Interviewer: How does a nanobody grip a site that combines exposed strand backbone, small hydrophobic side chains and acidic groups that are costly to take out of water? That is the problem posed by this DUF427 domain-containing protein from Aurantimonadaceae.

The target sequence is: MSQTPAIRIEPEPRAVQILFHDAVIGSTKRALKLIEGSREPVYYIPREDVEMAFFQDSDRTTTCPHKGEARYWSISAEGYAAENAVWSYEQPKEAARAIAGHLAFYPDKVRIAVAEDR

The starting nanobody is: EVQLVESGGGLVQPGGSLTLSCAASGFTLGDHYNAWYRQAPGKKRELVAGISSSGGTNYMDSVKGRFTISRDNAKNSVYLQMNSLRAEDTAVYYCATFELLGPLSPYLVVYRALWGQGTLVTVSS

Predicted starting complex, target first:
Amino acid sequence: MSQTPAIRIEPEPRAVQILFHDAVIGSTKRALKLIEGSREPVYYIPREDVEMAFFQDSDRTTTCPHKGEARYWSISAEGYAAENAVWSYEQPKEAARAIAGHLAFYPDKVRIAVAEDR
Amino acid sequence: EVQLVESGGGLVQPGGSLTLSCAASGFTLGDHYNAWYRQAPGKKRELVAGISSSGGTNYMDSVKGRFTISRDNAKNSVYLQMNSLRAEDTAVYYCATFELLGPLSPYLVVYRALWGQGTLVTVSS
């Protein structure tokens, strides 16, 4: 019998930038960290802090038993493209409600940068 | 020791033009991502335009076709040419650079932001 991993959603106090081939495509002081078990945190960025003009709609969806259905976007910028590089849970399950409408990015397709601590 | 210094702000009429300059000292500007941000009273600071170390540029939608970011590596300076200015462009404009310092984890890097003092642009008839 397996247990459902605990989901924790915490504010990231440091400013976060998302870079794609040296273009800043998102910049926020309000990122959330979603922590699921022992996995590396996943950063979720408020939609209003991301430059949506770089994104192309995708037909891809996936379903997580713990978070709900994710929809996807691809990135096009700087003469490069990354297919299905961005996802969001628009109507997440209760445990993940805080990340509703936030965007997350695959770390092998973008650079996720946090501001240097004081 | 390291600085960004903006200049070129002022009062201009709607439809006018203005060139902002940002001079860097103590480091090489062209090695990093350089950007202009702006902040109007009561609003969040927002990215206006950026230029990557490779020379690629990006702009917020409302300024595309009116503003041009450029960099002169010999003068260690970045510029923002602003044309067809509108009242909503009124703001303090900040030059910023973002230096990547290295990995924090396999999935994160750390950056250092350097900001200038800002230069006021007022678009008013």

Designer: The structures and effects on binding here are computed, so treat them as plausible estimates rather than measurements. Numbering runs sequentially along each chain, without an antibody scheme. In the binder's CDR3, Val109 and Tyr111 hydrogen-bond backbone to backbone along the target's Ile112, Val114 and Glu116. CDR1 and CDR2 meet the patch around target Asp22 and Val24. Every substitution is in the binder, and each trial is compared with the parent, the best design so far.

Interviewer: What happens with arginine in place of Ser53 and glutamate in place of Phe98?

Designer: Predicted affinity falls. In the parent, Ser53 only grazes target Asp22, while Phe98 rests against target Gln17. The variant cannot be placed reliably, so its contacts are unknown. Trading a packed ring for a charge may be costly, but the arginine could also contribute.

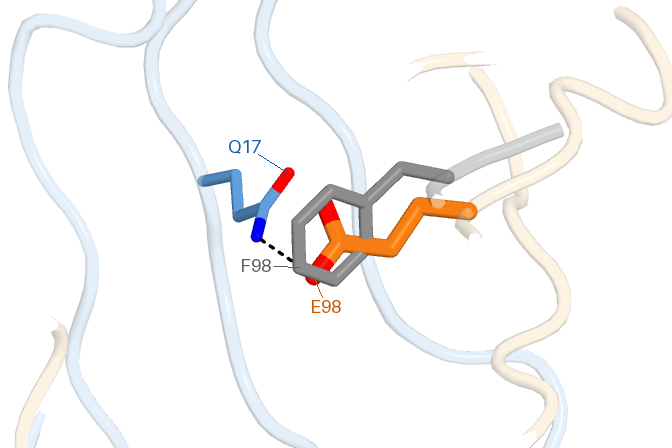
Glutamate in place of Phe98 near target Gln17, with the old side chain gray, the new one orange and target residues blue. Each close-up shows one of several predicted models, with close polar atoms joined by dashes; the text follows the consensus of the predictions, so the two can differ.

Interviewer: And lysine in place of Ser54, with glycine in place of Val110?

Designer: Predicted affinity is about the same, and the parent stays. Lys54, like the serine, only skims target Asp22. Gly110 gives up the valine's packing against target Glu116, and the binder's Arg112 loses its salt bridge to that glutamate. The contacts don't explain why these losses cost so little.

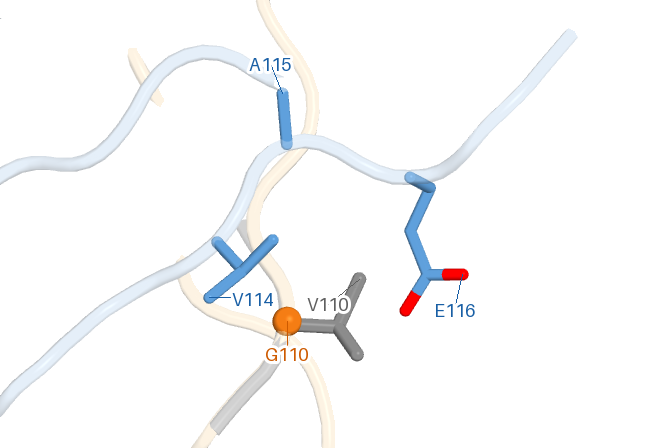
Glycine in place of Val110, beside target Val114, Ala115 and Glu116.

Interviewer: What about asparagine in place of Gly56 and arginine in place of Ser105?

Designer: That pair lowers predicted affinity. Gly56 and Ser105 make only glancing contact with the target's Glu78 and Glu40, respectively, and the variant has no dependable pose. Larger side chains may fit poorly at these margins, even when one offers a complementary charge.

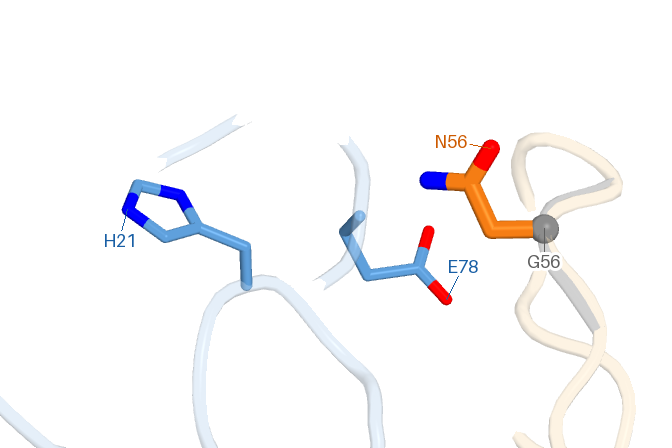
Asparagine in place of Gly56, overlaid on the parent's pose near target His21 and Glu78.

Interviewer: Suppose we have aspartate in place of Phe98 and phenylalanine in place of Tyr111.

Designer: Predicted affinity drops. Both original rings touch target Gln17, and Tyr111 also lies along target Ala113 to Ala115. The new arrangement is uncertain. Phenylalanine keeps a ring whereas aspartate swaps one for a charge, so I suspect position 98 more.

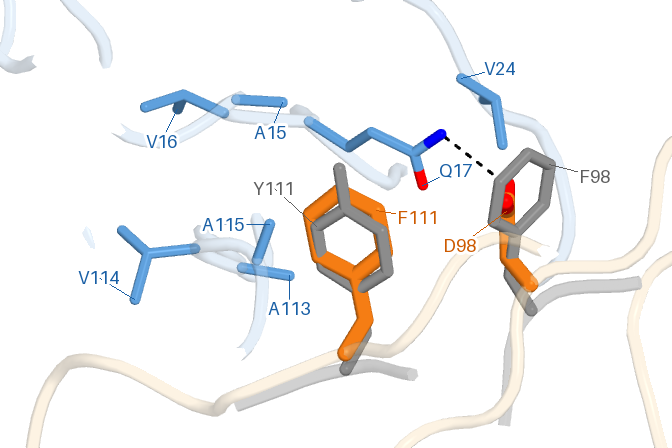
Phenylalanine in place of Tyr111 and aspartate in place of Phe98, around target Gln17 and Ala113 to Ala115.

Interviewer: What if phenylalanine in place of Tyr111 comes with glutamate in place of Arg112?

Designer: Then predicted affinity falls sharply. The parent's Arg112 forms a salt bridge with target Glu116, so the substitution could set two negative charges side by side. Repulsion is only an inference, since no trustworthy pose emerges.

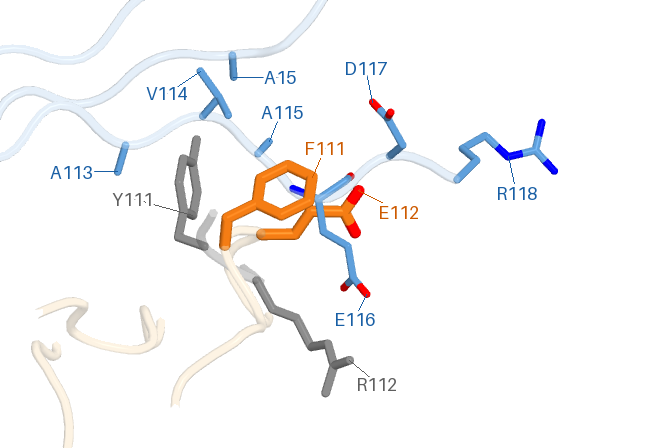
Phenylalanine in place of Tyr111 and glutamate in place of Arg112, overlaid on the parent's pose along target Ala113 to Arg118.

Interviewer: How about alanine in place of Phe98 and tyrosine in place of Val110?

Designer: The result is lower predicted affinity. Alanine removes the ring that meets target Gln17, while tyrosine adds bulk where valine fits against target Glu116. Either a gap or crowding could be responsible, and the variant's placement is too uncertain to tell.

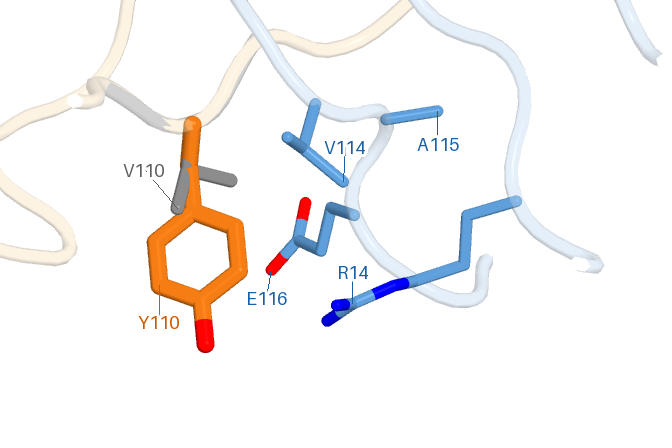
Tyrosine in place of Val110, near target Arg14, Val114 and Glu116.

Interviewer: What comes of histidine in place of Tyr33 and phenylalanine in place of Asn58?

Designer: A large fall in predicted affinity. Tyr33 covers the target's Asp22, Ala23 and Val24, and Asn58 leans on target Phe54. Pairing aromatic rings sounds attractive, but no convincing complex supports it here. Histidine may also be too polar for the alanine and valine surface.

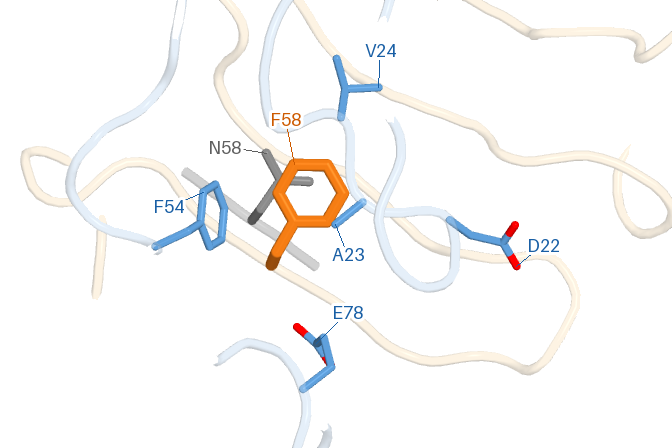
Phenylalanine in place of Asn58, with target Ala23, Val24 and Phe54.

Interviewer: And arginine in place of Tyr111, with methionine in place of Arg112?

Designer: Predicted affinity goes down. The binder gives up both the ring lying along the target strand and the charge facing target Glu116. The new contacts are unresolved, but moving the positive charge one position earlier apparently doesn't compensate.

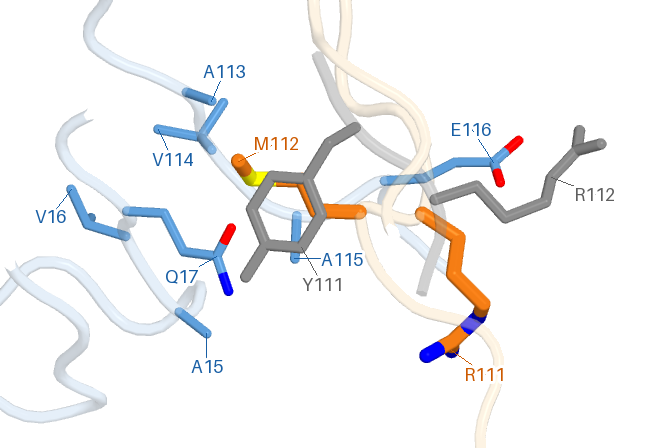
Arginine in place of Tyr111 and methionine in place of Arg112, overlaid on the parent's pose near target Gln17 and Glu116.

Interviewer: Take histidine in place of Phe98 and methionine in place of Tyr107.

Designer: This trial reduces predicted affinity. The parent's Tyr107 sits against the target's Glu40 and Pro107, and Phe98 against target Gln17. Without a reliable pose I can't assign the loss, though a polar residue at 98 is again a candidate.

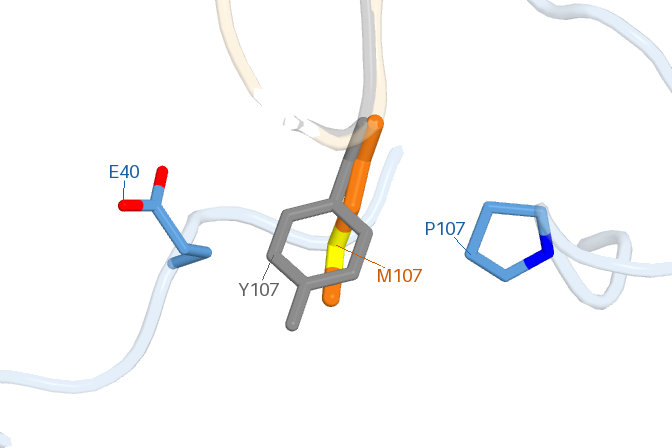
Methionine in place of Tyr107, beside target Glu40 and Pro107.

Interviewer: What about proline in place of Ser105 and tyrosine in place of Arg112?

Designer: Predicted affinity falls steeply. Ser105 hardly reaches target Glu40, but proline restricts the backbone and could reshape CDR3. Tyrosine, meanwhile, cannot make the arginine's salt bridge to target Glu116. Both explanations are tentative because the binding geometry is unclear.

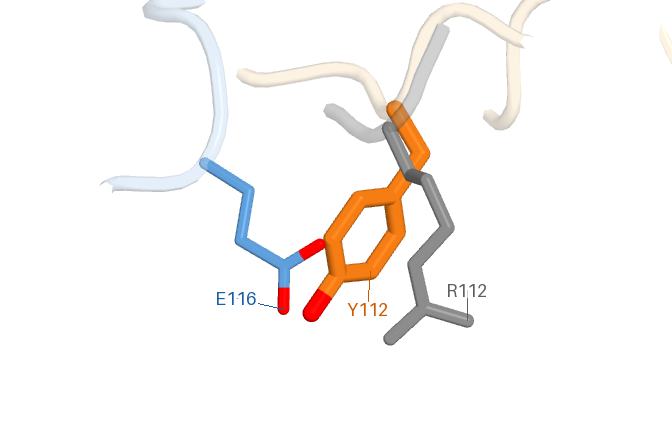
Tyrosine in place of Arg112, overlaid on the parent's pose beside target Glu116.

Interviewer: And histidine in place of Tyr111, again with tyrosine in place of Arg112?

Designer: Here too, predicted affinity is far lower. No credible pose shows the new contacts, but a smaller, more polar ring may cover target Ala113 to Ala115 less well, just as the neighboring charge pair disappears.

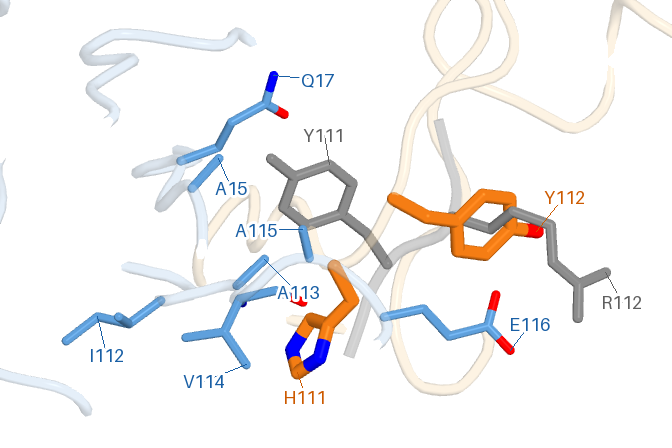
Histidine in place of Tyr111 and tyrosine in place of Arg112, overlaid on the parent's pose along target Ile112 to Glu116.

Interviewer: How does the binder fare with arginine in place of Ser52 and tryptophan in place of Leu108?

Designer: Its predicted affinity falls, so the starting design is still the parent. Ser52 lies against target Asp22, and Leu108 nestles against the target's Tyr43 and Ile112. Both replacements are much larger, which suggests crowding, although the variant cannot be positioned with confidence.

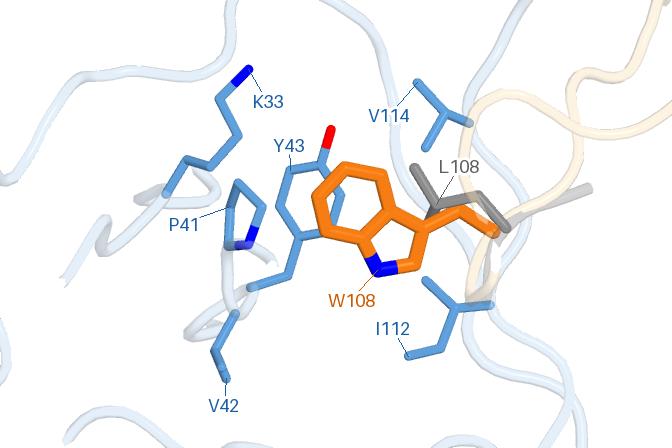
Tryptophan in place of Leu108, near target Tyr43, Ile112 and Val114.

Interviewer: What happens with leucine in place of Tyr33 and histidine in place of Tyr107?

Designer: Predicted affinity rises, and both substitutions carry forward into a new parent. Leu33 only brushes the target's Leu19, Asp22 and Val24, while His107 keeps the contact with target Pro107 and loses that with Glu40. Elsewhere, binder Leu47 now meets target Val24, and binder Asn58 meets target Ala23. A smaller residue at 33 may let its neighbors settle closer, but neither substitution is isolated.

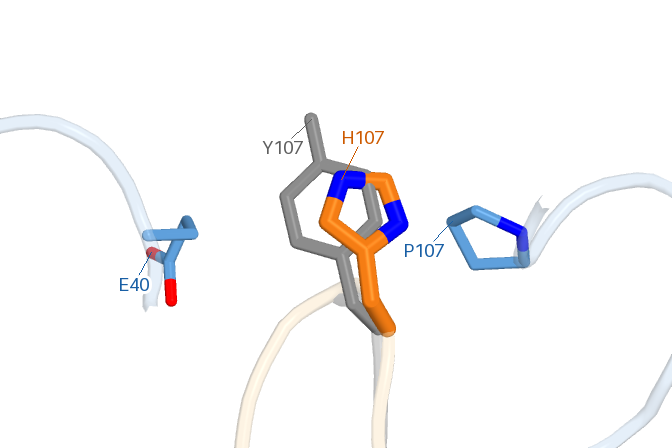
Histidine in place of Tyr107, beside target Glu40 and Pro107.

Interviewer: From that parent, what about tyrosine in place of His107 and phenylalanine in place of Tyr111?

Designer: Predicted affinity holds roughly steady, and neither is kept. Tyr107 regains target Glu40. Phe111 preserves the packing and backbone hydrogen bonds and also touches target Val16. Unless the effects cancel, either ring serves at 107, and the hydroxyl at 111 matters little in this parent.

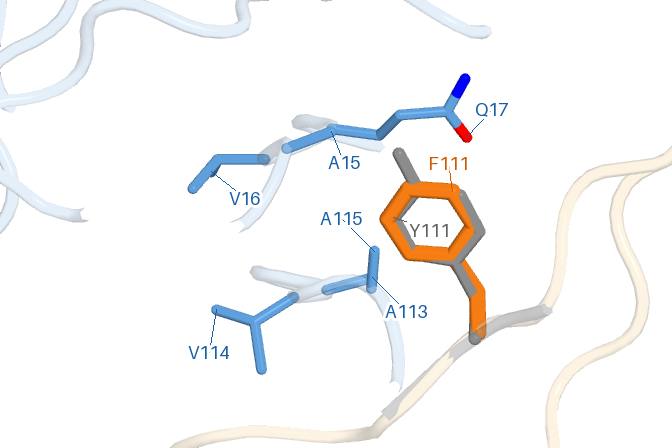
Phenylalanine in place of Tyr111, with target Ala15 to Gln17 and Ala113 to Ala115.

Interviewer: And aspartate in place of Val110, alongside phenylalanine in place of Tyr111?

Designer: Predicted affinity plunges. Val110 rests against target Glu116, so aspartate would bring like charges together, and it also favors strand geometry less than valine does. The variant's contacts are unknown, but since Phe111 is tolerated in the previous trial, aspartate is the likelier cause.

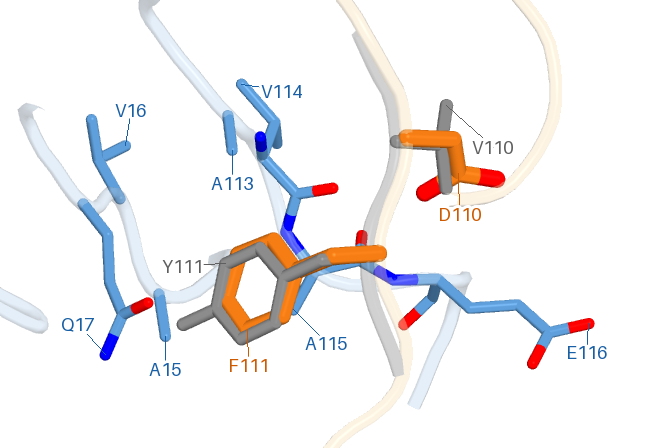
Phenylalanine in place of Tyr111 and aspartate in place of Val110, near target Gln17, Val114 and Glu116.

Interviewer: What do glycine in place of Ser52 and isoleucine in place of Phe98 do?

Designer: They raise predicted affinity greatly, and this variant becomes the parent. Gly52 loses the serine's hydrogen bond to target Asp22 and scarcely contacts it, while Ile98 maintains the packing against target Gln17. The binder's Tyr111 gains a hydrogen bond to that glutamine, and its Asn58 regains contact with target Phe54. Trimming bulk while keeping 98 hydrophobic may let the surfaces fit better, though the credit belongs to the pair.

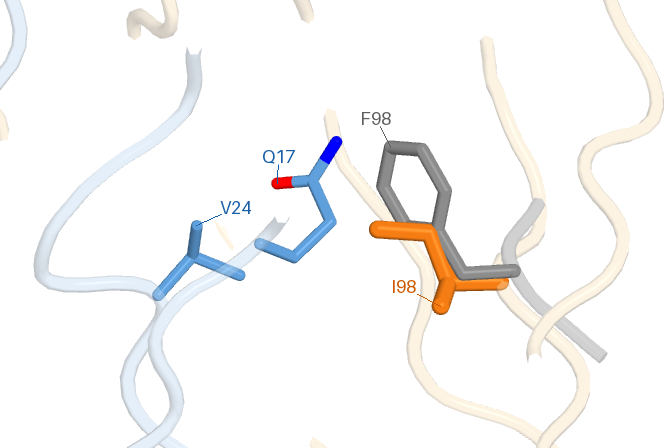
Isoleucine in place of Phe98, with target Gln17 and Val24.

Interviewer: What about leucine in place of Gly52 and histidine in place of Thr57?

Designer: Predicted affinity falls a long way, and the parent stays. Leu52 packs against target Asp22, His57 just skirts target Glu78 as threonine does, and binder Asn58 gains a hydrogen bond to the backbone of target Val24. These contacts don't explain the loss. One possibility is that leucine shields the aspartate from water without offering a polar partner.

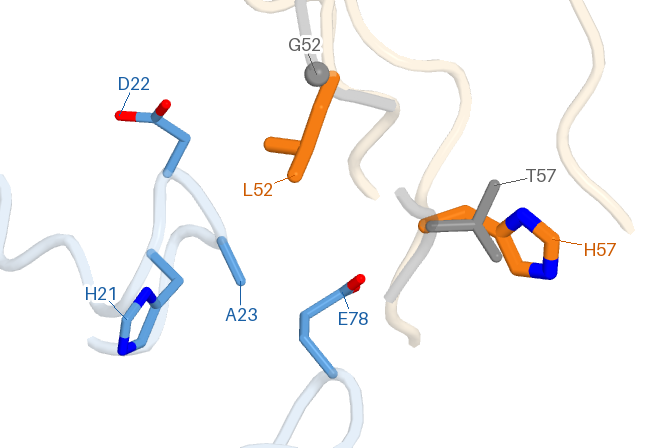
Leucine in place of Gly52 and histidine in place of Thr57, near target Asp22 and Glu78.

Interviewer: Which design comes out best overall?

Designer: The one carrying Leu33, Gly52, Ile98 and His107. Its predicted affinity is far above that of the starting design, and its interface is modelled with moderate confidence.

Its sequence is: EVQLVESGGGLVQPGGSLTLSCAASGFTLGDHLNAWYRQAPGKKRELVAGIGSSGGTNYMDSVKGRFTISRDNAKNSVYLQMNSLRAEDTAVYYCATIELLGPLSPHLVVYRALWGQGTLVTVSS

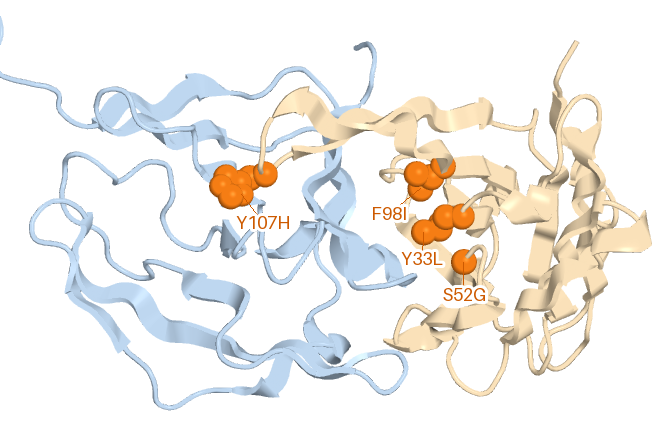
The whole final complex, with the target pale blue, the binder pale orange and side chains that differ from the start as orange spheres.

Interviewer: So what does this target want from a binder?

Designer: The predictions favor a CDR3 strand whose Val109 and Tyr111 pair with the target backbone from Ile112 to Glu116. Around it, they favor leucine at binder position 108 against target Tyr43, an aromatic ring at 111 across target Gln17 and the nearby alanines, and valine at 110 with arginine at 112 facing target Glu116. Every variant replacing that arginine has lower predicted affinity, although each carries a second substitution, and another variant loses the salt bridge without apparent cost. Histidine or tyrosine seems acceptable against target Pro107.

Elsewhere, they favor modest bulk in the binder: isoleucine at 98 against target Gln17, leucine at 33 over target Val24, and glycine at 52 beside target Asp22, with binder Leu47 and Asn58 covering the target's Val24, Ala23 and Phe54. They disfavor acidic residues at binder positions 110 and 112, polar or very small ones at 98, and large ones at 52 or 108. Because the substitutions come in pairs, each of these single-position preferences remains an inference.